# A nanobody against a lipocalin-like protein, change by change

The target is a lipocalin-like domain-containing protein from Bacteroidota.

Target sequence: MKRTTCLCIVFFLALFTTSCQKNFNHYRELAYGKWELVSVDGAAPAAGEQLYFKTSTSVSLTREGIAYDGQYQFYSNVLTTYFEKYQNLYQEWRIQVMKDSLMRAVVELREMNSDTLDTGSILEYRKIPL

Starting nanobody, numbered sequentially along its chain: QVQLQESGGGLVQAGGSLRLSCAASGSGIRIINVGWYRQAPGKQRELVAHSIPNIGTDYADSVKGRFTISRDNAKNTVYLQMNSLKPEDTAVYYCNARILDADDNSNRYWGQGTQVTVSS

Predicted starting complex, target first:
Amino acid sequence: MKRTTCLCIVFFLALFTTSCQKNFNHYRELAYGKWELVSVDGAAPAAGEQLYFKTSTSVSLTREGIAYDGQYQFYSNVLTTYFEKYQNLYQEWRIQVMKDSLMRAVVELREMNSDTLDTGSILEYRKIPL
Amino acid sequence: QVQLQESGGGLVQAGGSLRLSCAASGSGIRIINVGWYRQAPGKQRELVAHSIPNIGTDYADSVKGRFTISRDNAKNTVYLQMNSLKPEDTAVYYCNARILDADDNSNRYWGQGTQVTVSS
Repeated sequence: MKRTTCLCIVFFLALFTTSCQKNFNHYRELAYGKWELVSVDGAAPAAGEQLYFKTSTSVSLTREGIAYDGQYQFYSNVLTTYFEKYQNLYQEWRIQVMKDSLMRAVVELREMNSDTLDTGSILEYRKIPL
Repeated sequence: QVQLQESGGGLVQAGGSLRLSCAASGSGIRIINVGWYRQAPGKQRELVAHSIPNIGTDYADSVKGRFTISRDNAKNTVYLQMNSLKPEDTAVYYCNARILDADDNSNRYWGQGTQVTVSS
């Protein structure tokens, strides 16, 4: 029995797609909406941060009341984000948990303006109303 | 096992060009996000260029207009074309790639590095 869920998702894509990577679609579907950073390595964040996954490819980062548009993609359970106007912030995150209103991820790569930053931080976000 | 290997480094005069290659080995793999990095003696490693499928490419300000990242997915190979080289480009150059294996496990891999030396 073929996976009907892949075909339903394809109504935004070409109908002749014969393989659908469930992991990509699953995370993308769960990510849509707005998320607030609530933990960095088990502690309260030093500053507020929100992520707003607006479309299948666009995300907005809000820090200190300023929103910066960027792009994102999922490859398996790894999220890539890029924010050109926020110091070329580039991040790759491994999703550990993504269900209901919780996202927990490990930062596997973080770079700003060509500087490679230390990684390994565990970040937690809570979904919030639009 | 997935491995990355750089090649194409060497000694070149200022103003010259080099093309670095980074070949990924492994069956059924897909190269996804790719970056070139460099580290000069006594300095922190820095990003030189990214190629991120469907998002685009990005370059360090110090190399914009001179360096070009490209890829050949059929050969599982990534390139860095370096033109108008300057002595300050002297460093060990590393490729780093996120690779999906045949089971869709996603991991990053580093190459071992290739030396680029630009003489004045």

All structures and binding effects here come from computation, not from experiment.

## Positions 50 and 56 in CDR2

Introducing H50R and G56P is predicted to raise binding to the target. The binder's His50 lies against target Tyr90 and hydrogen-bonds to Glu111. Arg50 keeps the tyrosine contact and forms a salt bridge with the glutamate. Binder Pro56 rests on target Gln71, whereas glycine has no stable partner. Charge pairing and a stiffer loop could each help, but this mutant cannot separate them. It becomes the working design.

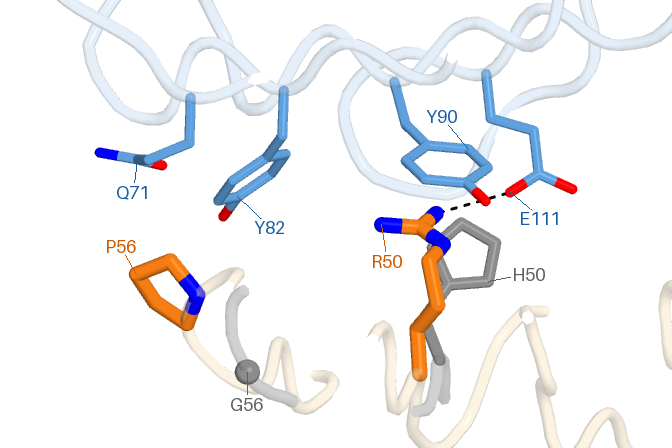
H50R and G56P, with old side chains in gray, new ones in orange, and target Gln71, Tyr82, Tyr90 and Glu111 in blue. Throughout, dashed lines are the polar contacts of just the one model drawn; the text goes by what most predictions agree on, which may be fewer bonds.

## CDR3 and CDR1 around target Tyr75

In the S106T variant, predicted recognition of the target is better. Serine and threonine both hydrogen-bond to target Arg94 through their backbone, but threonine also nestles against target Val78. Its extra methyl group probably suits that small hydrophobic neighbor. Elsewhere, binder Asp58 gains contact with target Asn88. The change is kept.

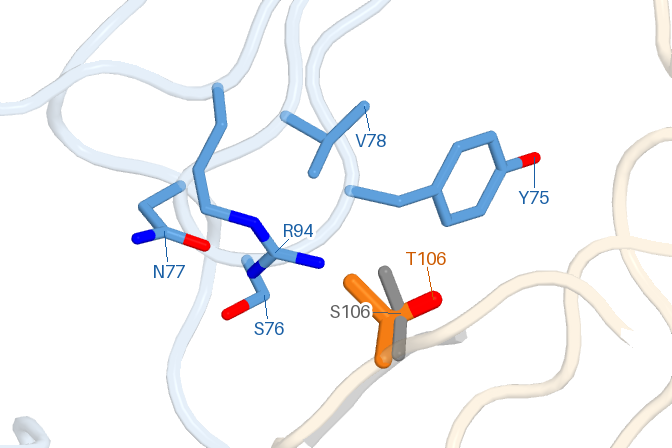
S106T with target Tyr75, Ser76, Asn77, Val78 and Arg94.

When I32L is introduced, the modelled complex is about as tight as before. Either side chain at this CDR1 position leans on target Tyr75, so the ring seems to accept both hydrophobic shapes. Binder Ile55 also picks up contact with target Gln73, without evident benefit. The working design keeps Ile32.

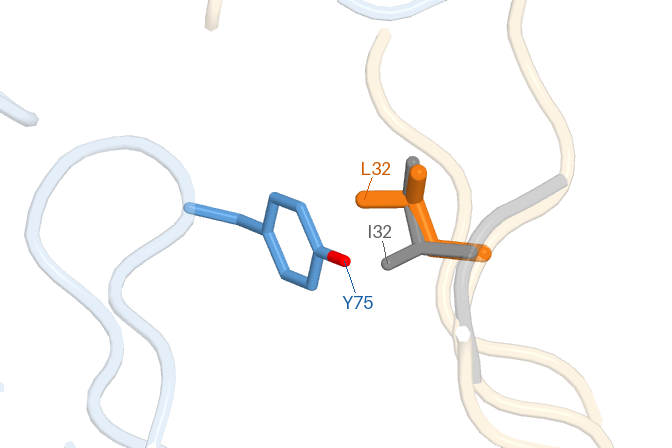
I32L beside target Tyr75.

For the binder in complex with the target, L100D is computed to be affinity-neutral. Leu100 in CDR3 only grazes target Ser76, while aspartate lies against target Tyr75 and hydrogen-bonds to it. Losses nearby may offset that gain: binder Asp104 gives up its backbone hydrogen bond to target Ser76, and binder Thr106 trades target Val78 for Tyr75. Leu100 stays.

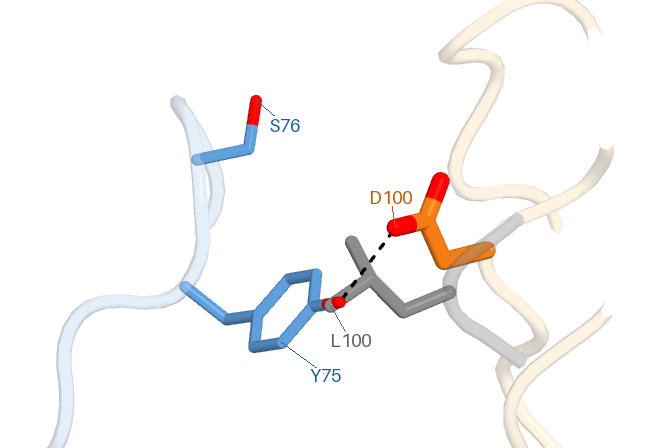
L100D with target Tyr75 and Ser76.

Introducing A102Q and D104Y is expected to leave binding much as it is. Binder position 102 has no lasting target contact with either side chain. Tyr104 replaces the aspartate's hydrogen bond to target Asn23 with packing against Phe24, and the backbone hydrogen bond to target Ser76 survives. That bond needs no particular side chain, which may explain the tolerance. Neither change is kept.

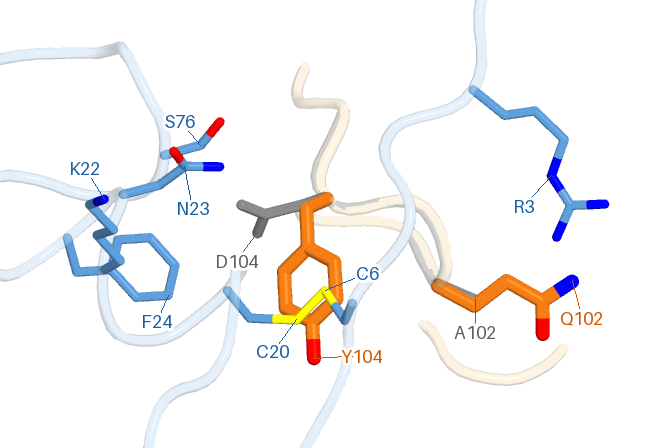
A102Q and D104Y, with target residues including Asn23, Phe24 and Ser76.

## Positions 54 and 58 in CDR2

In the N54L variant, predicted recognition is far poorer. The residue's own contacts don't explain this, since Asn54 merely brushes target Gln73 and leucine does the same to Gln71. The effect seems indirect. Binder Asn33 loses its hydrogen bond to target Thr80 and its packing against Glu92, and binder Ile55 leaves target Gln71. Asparagine readily adopts unusual turn conformations, so it may help shape this loop. The change is dropped.

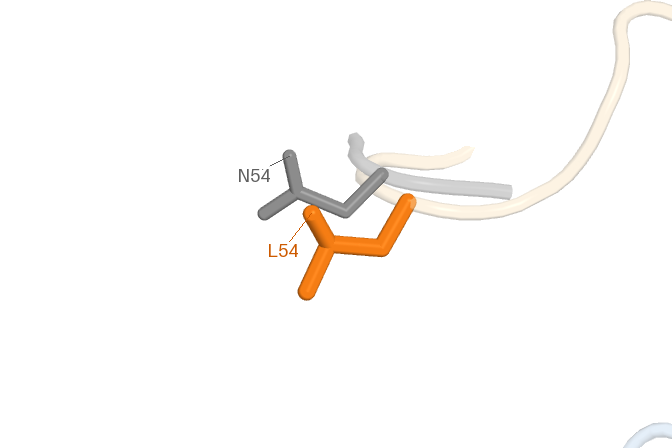
N54L, with the old binder laid onto the new pose and no target residue close enough to draw.

When D58Y is introduced, the modelled complex is tighter. Binder Asp58 sits against target Tyr82 and Asn88. Tyrosine gives up Tyr82, keeps Asn88 and reaches the target loop carrying Asn113 and Ser114. It packs against these loop residues and hydrogen-bonds to their backbone and to the Ser114 side chain. A broad ring with a polar tip appears well suited to spanning this gap. Tyr58 joins the working design.

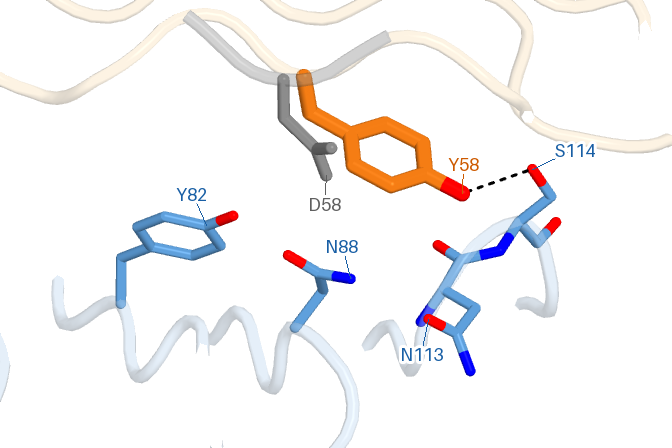
D58Y with target Tyr82, Asn88, Asn113 and Ser114.

## The charged residues of CDR3

Together, R98Y and D104T are predicted to reduce affinity. Binder Arg98 touches target Val78 and forms salt bridges with Glu92 and Glu108, despite the target's own Arg94 nearby. Tyrosine lies against Glu92 and hydrogen-bonds to Glu108, but cannot balance their charge. Binder Thr104 is left with only a glancing contact to target Ser76, and binder Thr106 loses target Val78. Lost charge pairing is a plausible cause, though either change could contribute. Both are discarded.

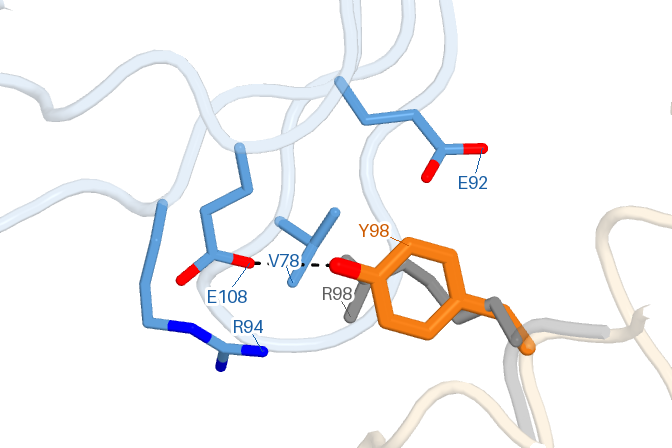
R98Y with target Val78, Glu92, Arg94 and Glu108.

Introducing D104E and R108Y is expected to lower binding. Binder Glu104 preserves the backbone hydrogen bond to target Ser76. Binder Tyr108 still rests on target Leu109, but the arginine's salt bridge with Glu92 is gone. Packing also thins elsewhere, including between binder Tyr37 and target Glu111. The missing positive charge is again a likely factor, although it is not tested alone. The working design is unchanged.

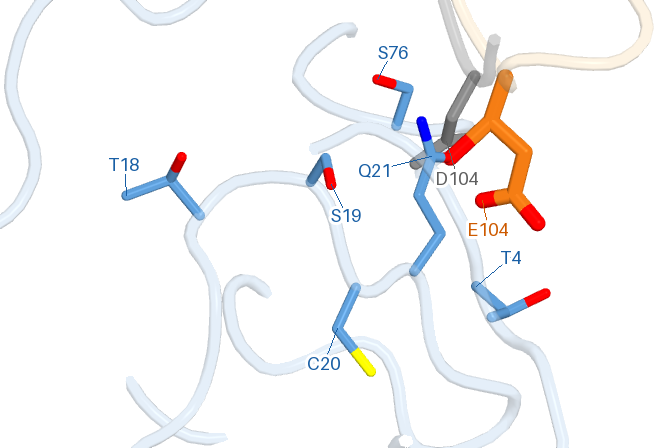
D104E, with target residues including Ser19, Cys20, Gln21 and Ser76.

## The loops along the target's strands

In the I32V variant, predicted recognition is intact. Valine is a carbon shorter than isoleucine and still reaches target Tyr75. Taken with the leucine mutant, this suggests that any of these branched hydrophobic side chains can serve here. Ile32 remains.

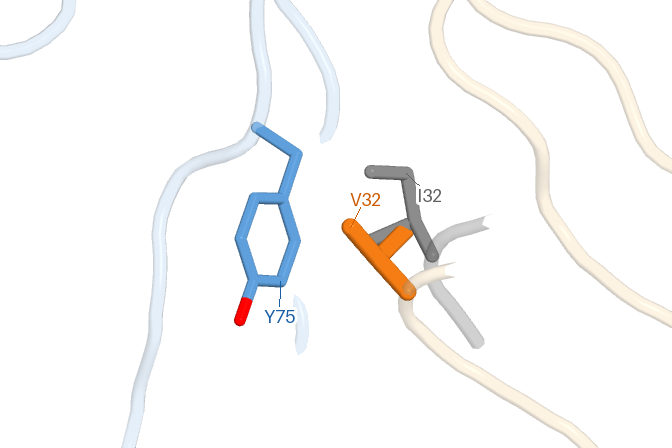
I32V beside target Tyr75.

When I52D is introduced, the computed strength of the complex is essentially no different. Aspartate keeps this CDR2 position in contact with target Tyr90 and adds a hydrogen bond to it, while binder Asn54 gains one to target Tyr75. In exchange, binder Asn33 loses its bond to target Thr80 and its packing against Glu92. Gains and losses may cancel, and those Asn33 losses evidently need not bring a drop like that of N54L. Ile52 stays.

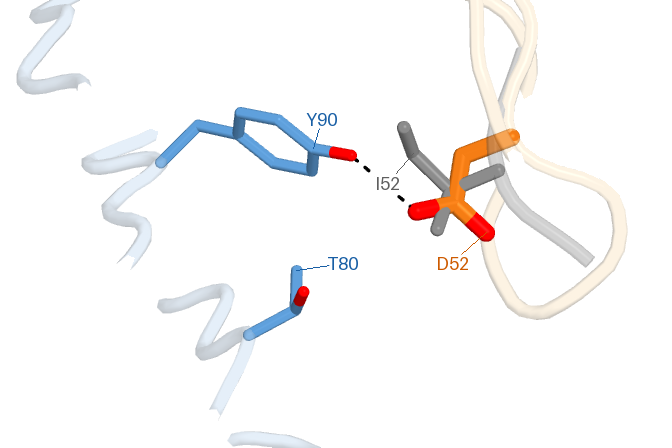
I52D with target Thr80 and Tyr90.

The combination of N54Q and P56L is modelled as affinity-reducing. Binder Gln54 loses even the light touch on target Gln73. Binder Pro56, which lies on target Tyr82 in the working design, gives way to a leucine that reaches Tyr90 as well. Meanwhile, binder Ile55 loses Tyr82, and binder Asn33 sheds the same contacts as before. An altered CDR2 shape could be responsible, through either change. Neither is carried forward.

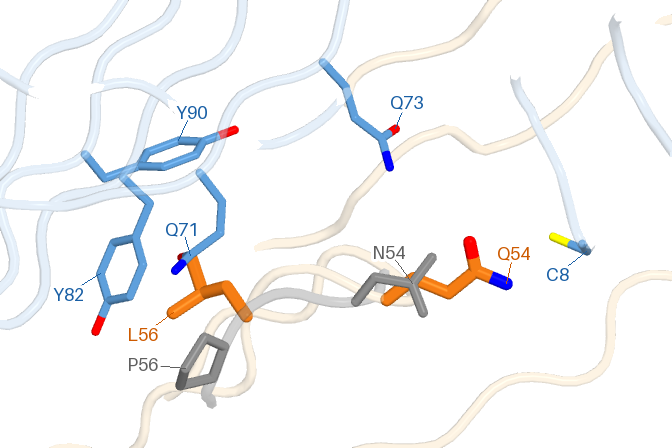
N54Q and P56L, with target residues including Gln71, Gln73, Tyr82 and Tyr90.

Introducing P53Y and Y58L is predicted to lower binding sharply. Binder Pro53 sits against target Tyr75 and hydrogen-bonds through its backbone to Gln73, whereas tyrosine there finds no steady partner. Binder Leu58 retains target Asn88 but, being shorter and without a hydroxyl, no longer engages Asn113 or Ser114. Binder Leu47 loses its backbone-to-backbone bond with target Ser114, and binder Asn33 loosens again. Disrupting separate patches at once may explain the size of the drop. The mutant is set aside.

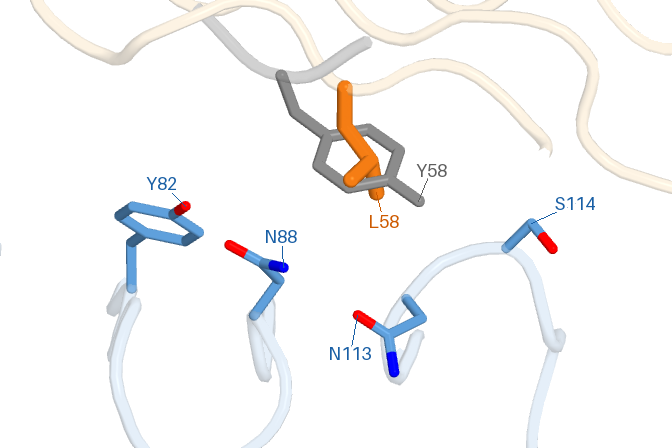
Y58L with target Tyr82, Asn88, Asn113 and Ser114.

In the R30G variant, computed recognition is about the same. Neither arginine nor glycine at this CDR1 position holds a contact with the target, which probably explains why removing a large charged side chain matters so little. The working design keeps Arg30.

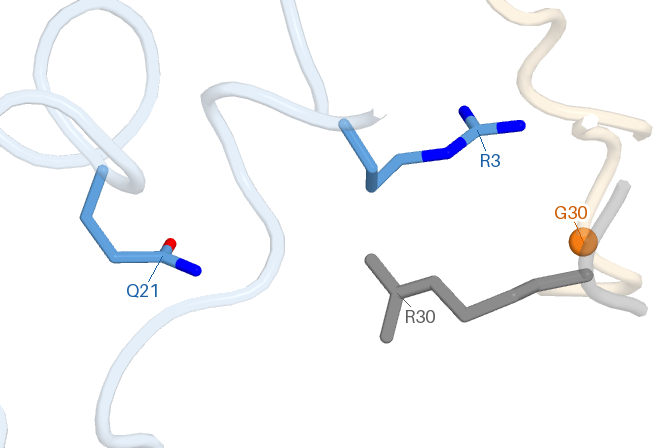
R30G with target Arg3 and Gln21.

When R50Q and N54I are introduced, the predicted complex is far weaker. Binder Gln50 offers target Glu111 a hydrogen bond in place of a salt bridge and no longer lies on Tyr90. Binder Ile54 packs widely, from target Gln71 across to Tyr82 and Tyr90, but the whole binder sits differently. Its Tyr37 loses the hydrogen bond to target Glu111, and its Asn33 loses the one to Thr80. The new hydrophobic contact seems a poor trade for this polar network. Both changes are rejected.

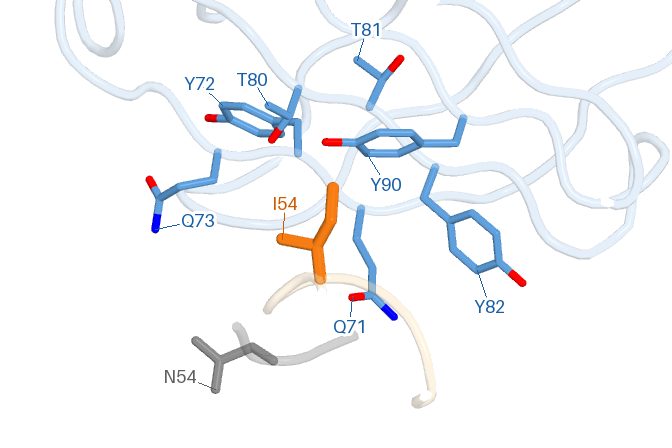
N54I, with the old binder laid onto the new pose and target residues including Gln71, Thr80, Tyr82 and Tyr90.

For the binder in complex with the target, N54P is predicted to reduce affinity. Proline loses the asparagine's faint contact with target Gln73. Binder Pro56 comes off target Tyr82, and binder Asn33 again loses its bond to target Thr80 and its packing against Glu92. As with leucine, an effect on loop shape seems more likely than the loss of a direct contact. Asn54 stays.

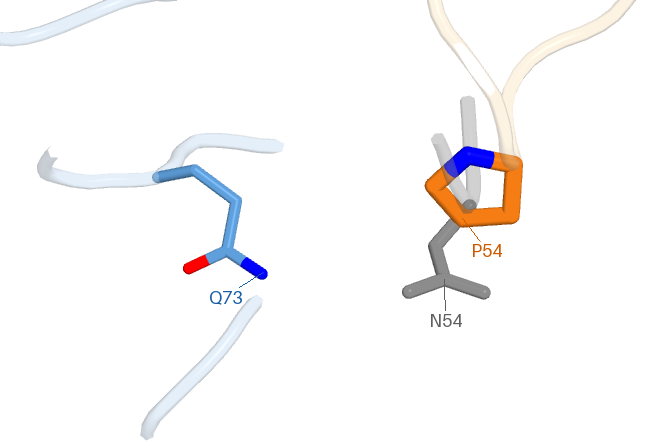
N54P near target Gln73.

Introducing L100I is expected to leave binding intact. In CDR3, isoleucine settles against target Tyr75, where leucine only skims Ser76. Aspartate reaches the same ring with no net benefit, so touching Tyr75 from this position seems to add little. The change is not kept.

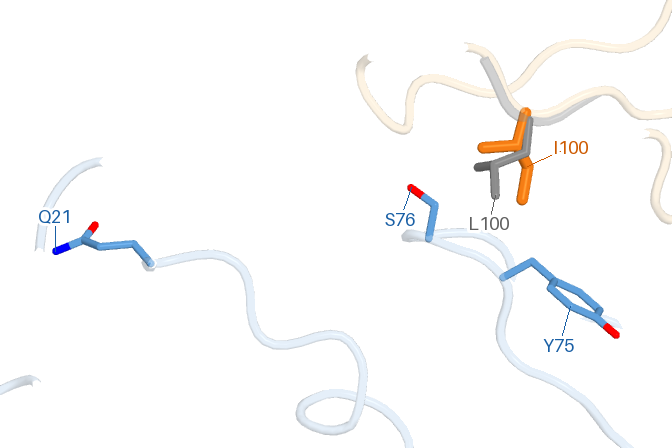
L100I with target Gln21, Tyr75 and Ser76.

## The whole interface

The best design carries H50R, G56P, D58Y and S106T. It is predicted to bind far better than the starting nanobody, and its interface is modelled with confidence.

Final sequence: QVQLQESGGGLVQAGGSLRLSCAASGSGIRIINVGWYRQAPGKQRELVARSIPNIPTYYADSVKGRFTISRDNAKNTVYLQMNSLKPEDTAVYYCNARILDADDNTNRYWGQGTQVTVSS

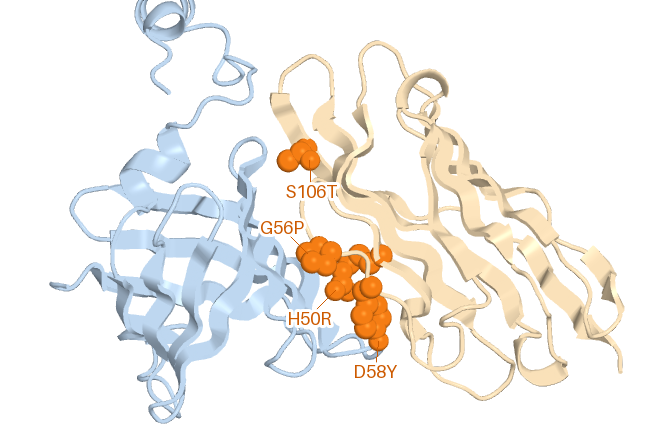
The final complex, with the target in pale blue, the binder in pale orange and the side chains that differ from the start as orange spheres.

The predictions favor a binder that meets the target's glutamates with positive charge: Arg50 for target Glu111, Arg98 for Glu92 and Glu108, and Arg108 for Glu92. Every mutant that removes one of these arginines fares worse, though each also carries another change. The gains traceable to single changes are binder Tyr58, whose ring and hydroxyl suit the target's Asn113 and Ser114 loop, and binder Thr106, which adds a little hydrophobic surface against target Val78.

In CDR2, the predictions favor keeping Pro53, Asn54 and Pro56, perhaps for the shape they give the loop, although the prolines are never changed alone. Binder Asn33 and Tyr37 supply hydrogen bonds, and Leu47 and Ile55 supply packing, but none of these is varied. There is more freedom at binder positions 30, 52, 100, 102 and probably 104, and position 32 accepts isoleucine, leucine or valine against target Tyr75.

The changes to avoid, on these predictions, are neutralizing the interface arginines, replacing Pro53 and Tyr58 together, and treating Asn54 as free to change because it hardly touches the target.